# Minibinder against adenosylcobinamide kinase

The target is adenosylcobinamide kinase, an enzyme of cobalamin (vitamin B12) biosynthesis. The binder is a 71-residue, three-helix minibinder.

Target sequence: MKEYESIISLILGGISSGKSEFAEKMLSDMQRQSSAEFYYFTPAGLPEDDEMQAKVTAHRNRRPRWLHTVECGADPGSFLSELKTGDTILFDSVGTLLGRLMMKAEEQESSSAHEAAAQFTSMMKRAAAEGLNIIFVSEEVGMELVALSSSGRTFQKTMGRLNQLIAASADEVYFVTAGIPQKLK

Starting binder sequence: MAKLSEELREELIKALDEAKEEGLDASEPMMRLFQEYFAIVDKAAEEGIPKKEAFKAAREIVKEWLAENNQ

## The site

The complexes here are modelled, and every effect on binding is likewise a computed judgement, taken from how a structure prediction model rates the interface; nothing is measured.

The target offers a mixed surface. Its greasy patches include L46, M102, M103 and F155. Around them lie charged residues (K19, R62, E106, E139, E144) and a polar serine stretch, S149 to S151.

Binder helix 2 does most of the work in the starting model. M30, M31, F34, Y37 and F38 pack along the greasy patches, E28 pairs with target K19, and D42 hydrogen-bonds to the serines. Helix 3 adds K51 at the same serines, R59 at target E106, and V62, W65 and L66 against target L46. L16 on helix 1 also packs on L46, and L24, in the loop between helices 1 and 2, shares a backbone-to-backbone hydrogen bond with target G45.

Each trial below is compared with the parent sequence, meaning the best design so far.

## Q35Y and Y37F

Both positions are on helix 2. Q35 only grazes target E144, while Y37 packs on target M103. With Q35Y and Y37F in place, binding to the target is predicted to be stronger than for the starting design, so this pair becomes the parent sequence. Y35 now hydrogen-bonds to E144 and Q156 and packs on A147, F155 and Q156; F37 keeps the M103 contact. The likely reason is that tyrosine brings both an aromatic ring and a polar hydroxyl to a mixed patch, though the trial doesn't separate the two substitutions.

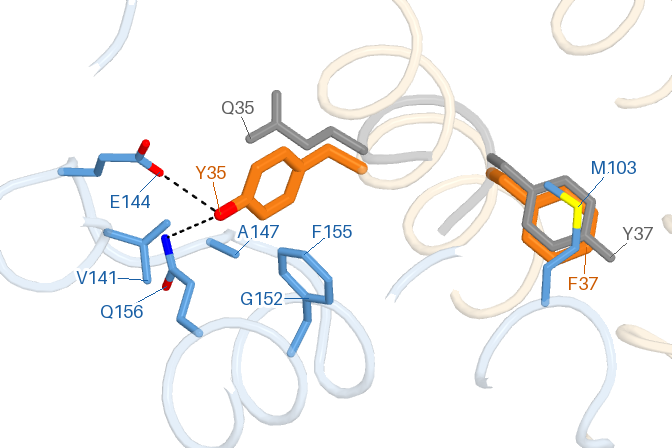
Q35Y and Y37F, old side chains gray and new ones orange, with target residues including M103, E144, F155 and Q156 in blue. Only one of the repeated predictions is pictured each time, with dashes for its possible hydrogen bonds; a bond that most other predictions lack is treated as absent in the text.

## E36A and A39E

E36, on helix 2, has no lasting contact with the target, and A39 just reaches target S149. Change: E36A with A39E. Predicted verdict: neutral for binding, and the parent sequence stays. A36 makes no steady contact either, and E39 lies loosely against L148 and S149. Little is gained or lost at either position, which fits the result.

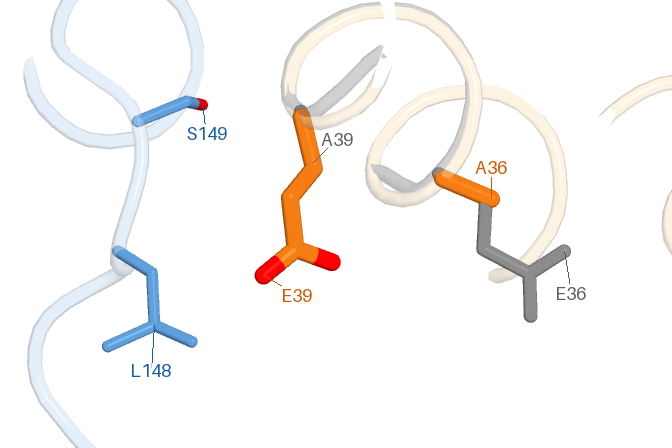
E36A and A39E, with target residues L148 and S149.

## E28D and M31I

Near the start of helix 2, E28 forms a salt bridge with target K19, hydrogen-bonds to S16 and packs on I15. M31 packs on target G95, E139 and F155. E28D plus M31I, and the computed consequence for complex formation: a gain. The pair joins the parent sequence. D28 keeps the salt bridge and the hydrogen bond to the S16 backbone, but loses the one to the S16 side chain. I31 holds its earlier contacts and adds I15 and T96. The wider hydrophobic contact of I31 may help, but the shares of the two substitutions are unknown.

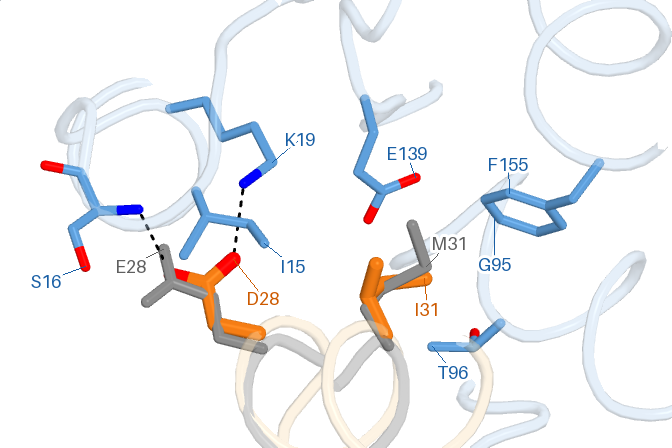
E28D and M31I, with target residues including I15, S16, K19, T96 and F155.

## L33F and K56R

L33 on helix 2 lightly touches target L46, and K56 on helix 3 comes near target E106 without a firm contact. L33F with K56R is a predicted gain for binding, and both substitutions are carried forward. F33 packs on L46 and M103, whereas R56 finds no steady partner. The larger aromatic side chain probably covers more of the greasy surface; the contacts give no comparable argument for R56.

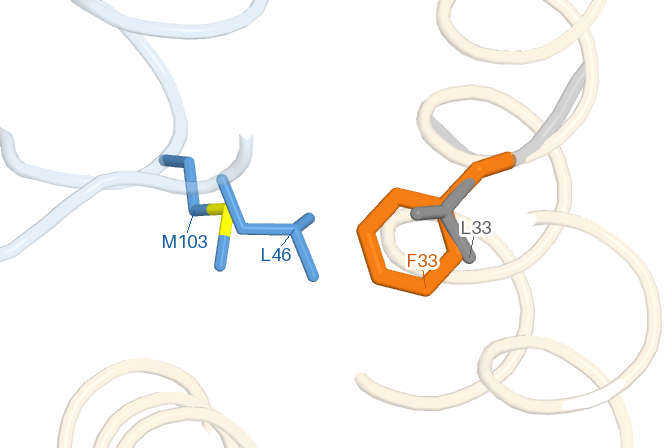
L33F, with target residues L46 and M103.

## F33L and F55D

This trial returns position 33 to leucine, giving up the packing of F33 on target L46 and M103. It also replaces F55 on helix 3, which packs on target M103 and Q108. Owing to F33L and F55D, the complex is expected to weaken greatly, so the parent sequence stands. L33 again only skims L46, and D55 sits near the like-charged E106. Lost hydrophobic contact and charge repulsion are both plausible causes, and they can't be told apart here.

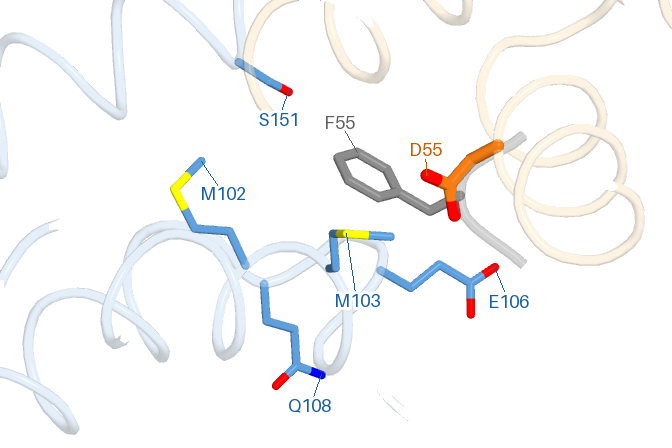
F55D, with target residues including M103, E106 and Q108.

## K14A and F55M

K14 on helix 1 has no steady contact with the target; F55 packs on target M103 and Q108. Entry for the K14A and F55M variant. Predicted verdict: equivalent binder, with no change to the parent sequence. M55 makes only loose contact with M102, M103, A105 and E109, and R59 loses its packing on M103 and K104. Methionine is still hydrophobic, which may be why the swap is tolerated here.

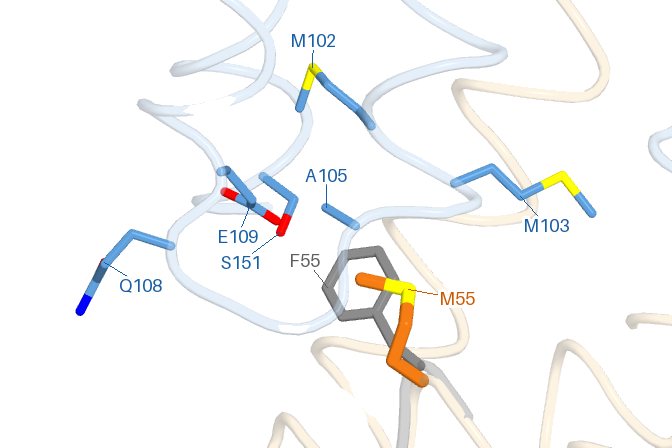
F55M, with target residues including M102, M103, Q108 and E109.

## A39E and A67E

A39 on helix 2 just reaches target S149, and A67 on helix 3 has no steady contact. With A39E and A67E in place, binding is predicted to be about the same as for the parent sequence, which is kept. E39 now packs on target L148, and E67 touches nothing lastingly. D42 loses several hydrogen bonds to the target serines, yet the prediction hardly moves; the contacts don't explain why.

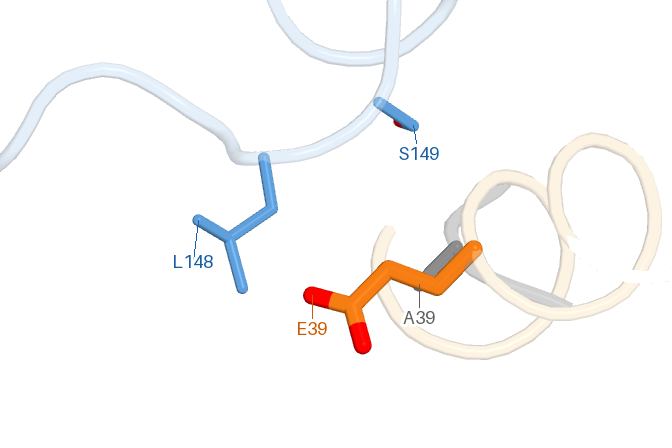
A39E, with target residues L148 and S149.

## D25F and F55M

D25, in the loop before helix 2, forms a salt bridge with target R62. F55 packs on target M103 and Q108. Change: D25F with F55M. Predicted verdict: destabilizing for binding, so the parent sequence remains. F25 packs on A44 and G45 instead, and M55 keeps M103 but not Q108. Since F55M is tolerated alongside K14A, suspicion falls on the lost charge pair with R62, though this trial doesn't prove it.

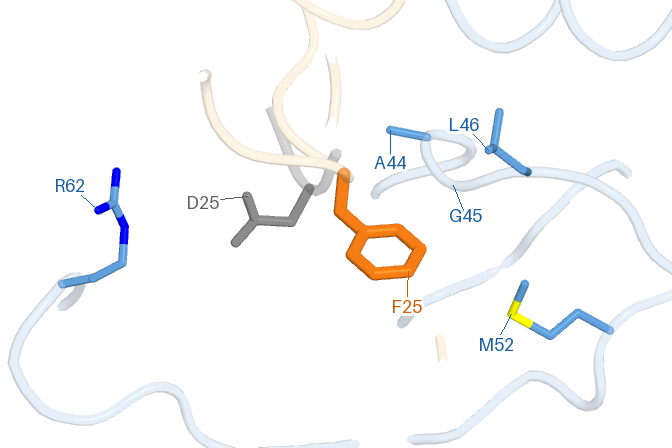
D25F, with target residues including A44, G45 and R62.

## F38L and K51M

F38 on helix 2 packs on target M102, S151, G152 and F155. K51, at the start of helix 3, hydrogen-bonds to target S150 and S151. F38L plus K51M, and the computed consequence for complex formation: a large loss. The parent sequence stands. The model no longer places the binder reliably, so new contacts can't be read. Leucine lacks the aromatic ring and methionine lacks the charge, and either loss could matter.

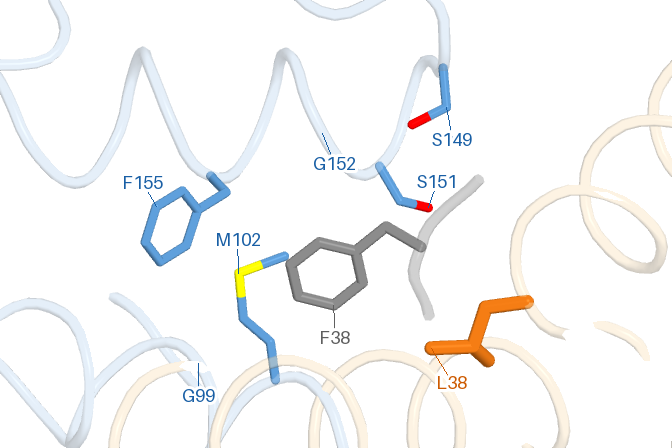
F38L laid onto the earlier design's pose, with target residues including M102, S151 and F155.

## D25E and F55M

Here D25, the partner of target R62, becomes the other acidic residue, and F55, which packs on target M103 and Q108, again becomes methionine. D25E with F55M is a large predicted loss for binding, and the parent sequence is unchanged. No trustworthy placement emerges, so it is unclear whether E25 still meets R62. The charge is the same and only the side chain is longer, so nothing visible explains the size of the drop.

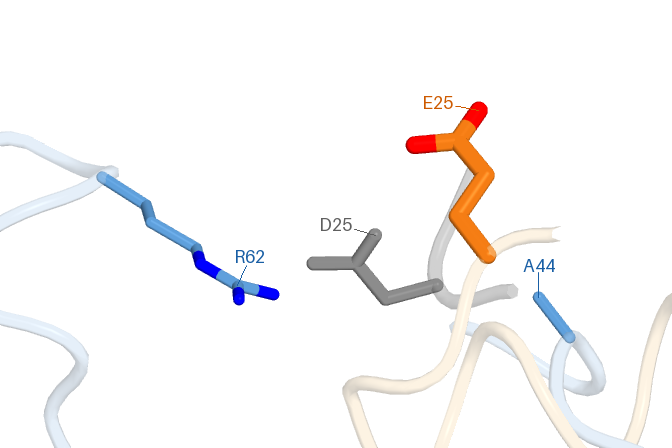
D25E laid onto the earlier design's pose, with target residues A44 and R62.

## Y35S and F37Y

Y35 hydrogen-bonds to target E144 and Q156 and packs on F155 and Q156; F37 packs on target M103. Owing to Y35S and F37Y, the complex is expected to weaken severely, and the parent sequence stays. S35 has no steady contact, while Y37 still packs on M103. Serine is probably too small to replace tyrosine's contacts, but a contribution from F37Y can't be excluded.

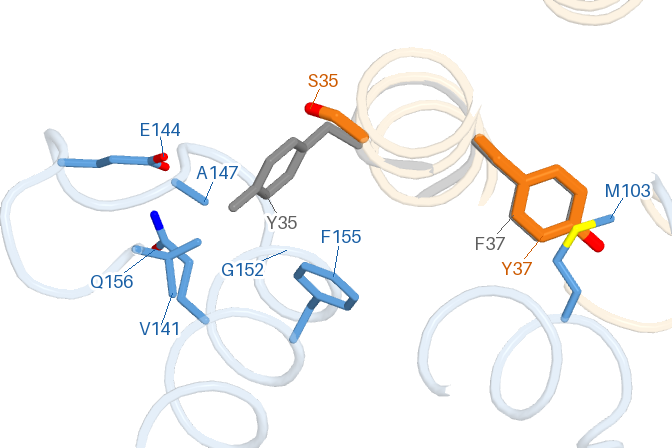
Y35S and F37Y, with target residues including M103, E144, F155 and Q156.

## L24Y and S27H

L24 pairs backbone to backbone with target G45 and packs on L46. S27, at the start of helix 2, hydrogen-bonds to target D92. Entry for the L24Y and S27H variant. Predicted verdict: badly impaired binder, leaving the parent sequence in place. Y24 keeps both contacts and adds packing on G45. H27 hydrogen-bonds to K19, S20 and D92. More contacts appear at both positions, so the contact picture doesn't account for the loss.

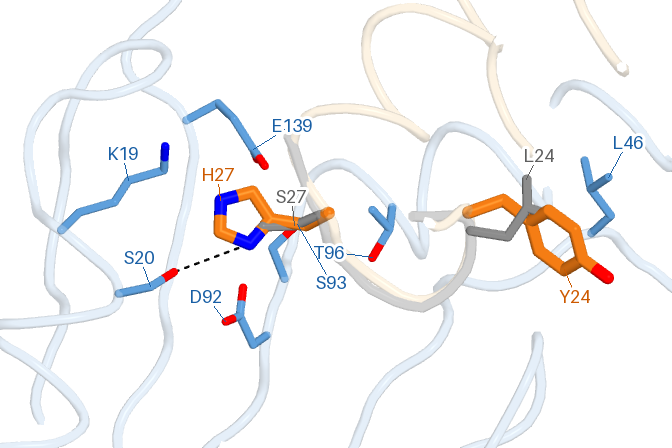
L24Y and S27H, with target residues including K19, S20, L46 and D92.

## L24T and M30Y

L24 has the same two contacts as before, with target G45 and L46, and M30 on helix 2 packs on target A44 and L46. With L24T and M30Y in place, binding is predicted to be weaker than for the parent sequence, which is retained. T24 drops both contacts and only brushes R62, while Y30 keeps its packing and adds G45. The smaller, more polar threonine is the likelier weak point, though the pair was tested together.

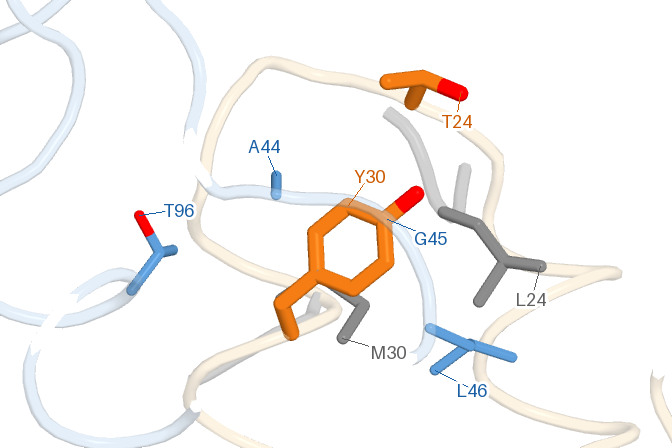
L24T and M30Y, with target residues A44, G45, L46 and T96.

## Y35F and V62A

Y35 makes its hydrogen bonds to target E144 and Q156 and packs on F155 and Q156. V62 on helix 3 packs on target L46 and M103. Change: Y35F with V62A. Predicted verdict: destabilizing for binding, and the parent sequence holds. F35 packs on A147, G152, F155 and Q156 but has no hydroxyl to hydrogen-bond with, and A62 scarcely reaches M103. Either loss may contribute.

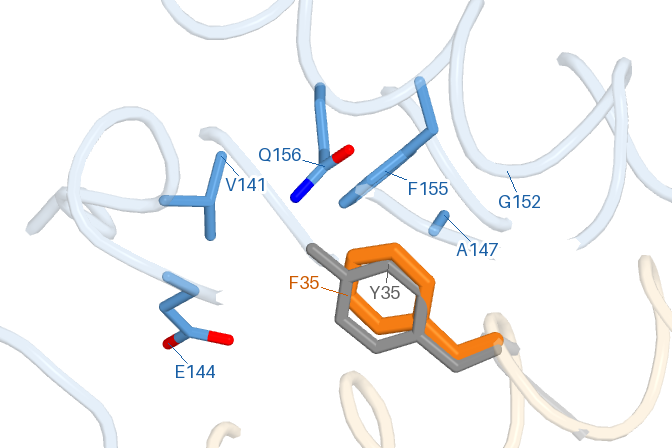
Y35F, with target residues including E144, A147, F155 and Q156.

## F37T and A39V

F37 packs on target M103, and A39 just reaches target S149. F37T plus A39V, and the computed consequence for complex formation: a large loss, so the parent sequence is final. The model gives no dependable placement. Threonine is smaller and more polar than phenylalanine, a poor match for M103, but A39V may also play a part.

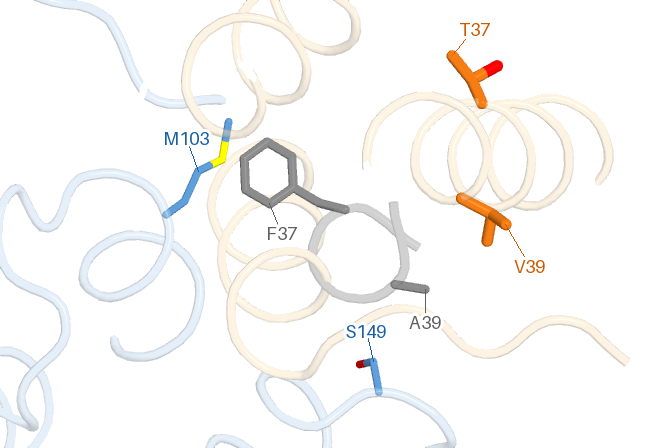
F37T and A39V laid onto the earlier design's pose, with target residues M103 and S149.

## The final design

The best design carries E28D, M31I, L33F, Q35Y, Y37F and K56R. It is predicted to bind far better than the starting design, with a confidently modelled interface.

Final binder sequence: MAKLSEELREELIKALDEAKEEGLDASDPMIRFFYEFFAIVDKAAEEGIPKKEAFRAAREIVKEWLAENNQ

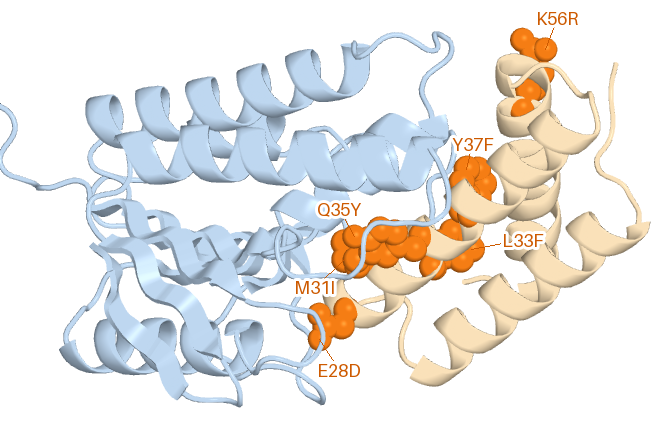
The whole final complex, target pale blue and binder pale orange, with side chains that differ from the start as orange spheres.

## What this target wants from a binder

The predictions favor a helix 2 that is hydrophobic where it meets the target's greasy patches and polar at its edges. Position 33 appears to suit a large aromatic against target L46 and M103. Position 37 also favors an aromatic: phenylalanine is in the best design, and threonine appears in a failed pair. F38 is best kept, since its one replacement coincides with a collapse, although K51 changed too.

Position 35 favors tyrosine, which both packs and hydrogen-bonds. Glutamine, serine and phenylalanine all appear in weaker predicted designs, each time with a second substitution.

Charge should complement the target: an acid at 28 for K19, and aspartate at 25 for R62. Both replacements of D25 come with losses, even the conservative glutamate, but always alongside F55M. Position 55 seems to want a hydrophobic side chain; methionine is tolerated in one pairing, while an acid near E106 looks risky.

In the loop, L24 is safest left alone, as both of its replacements belong to weaker pairs. D42 and R59 make polar contacts worth preserving, though neither was varied. Positions 14, 36 and 67 look permissive to the changes tried, as does 39 to glutamate. Extra contacts alone are a poor guide, as L24Y with S27H shows.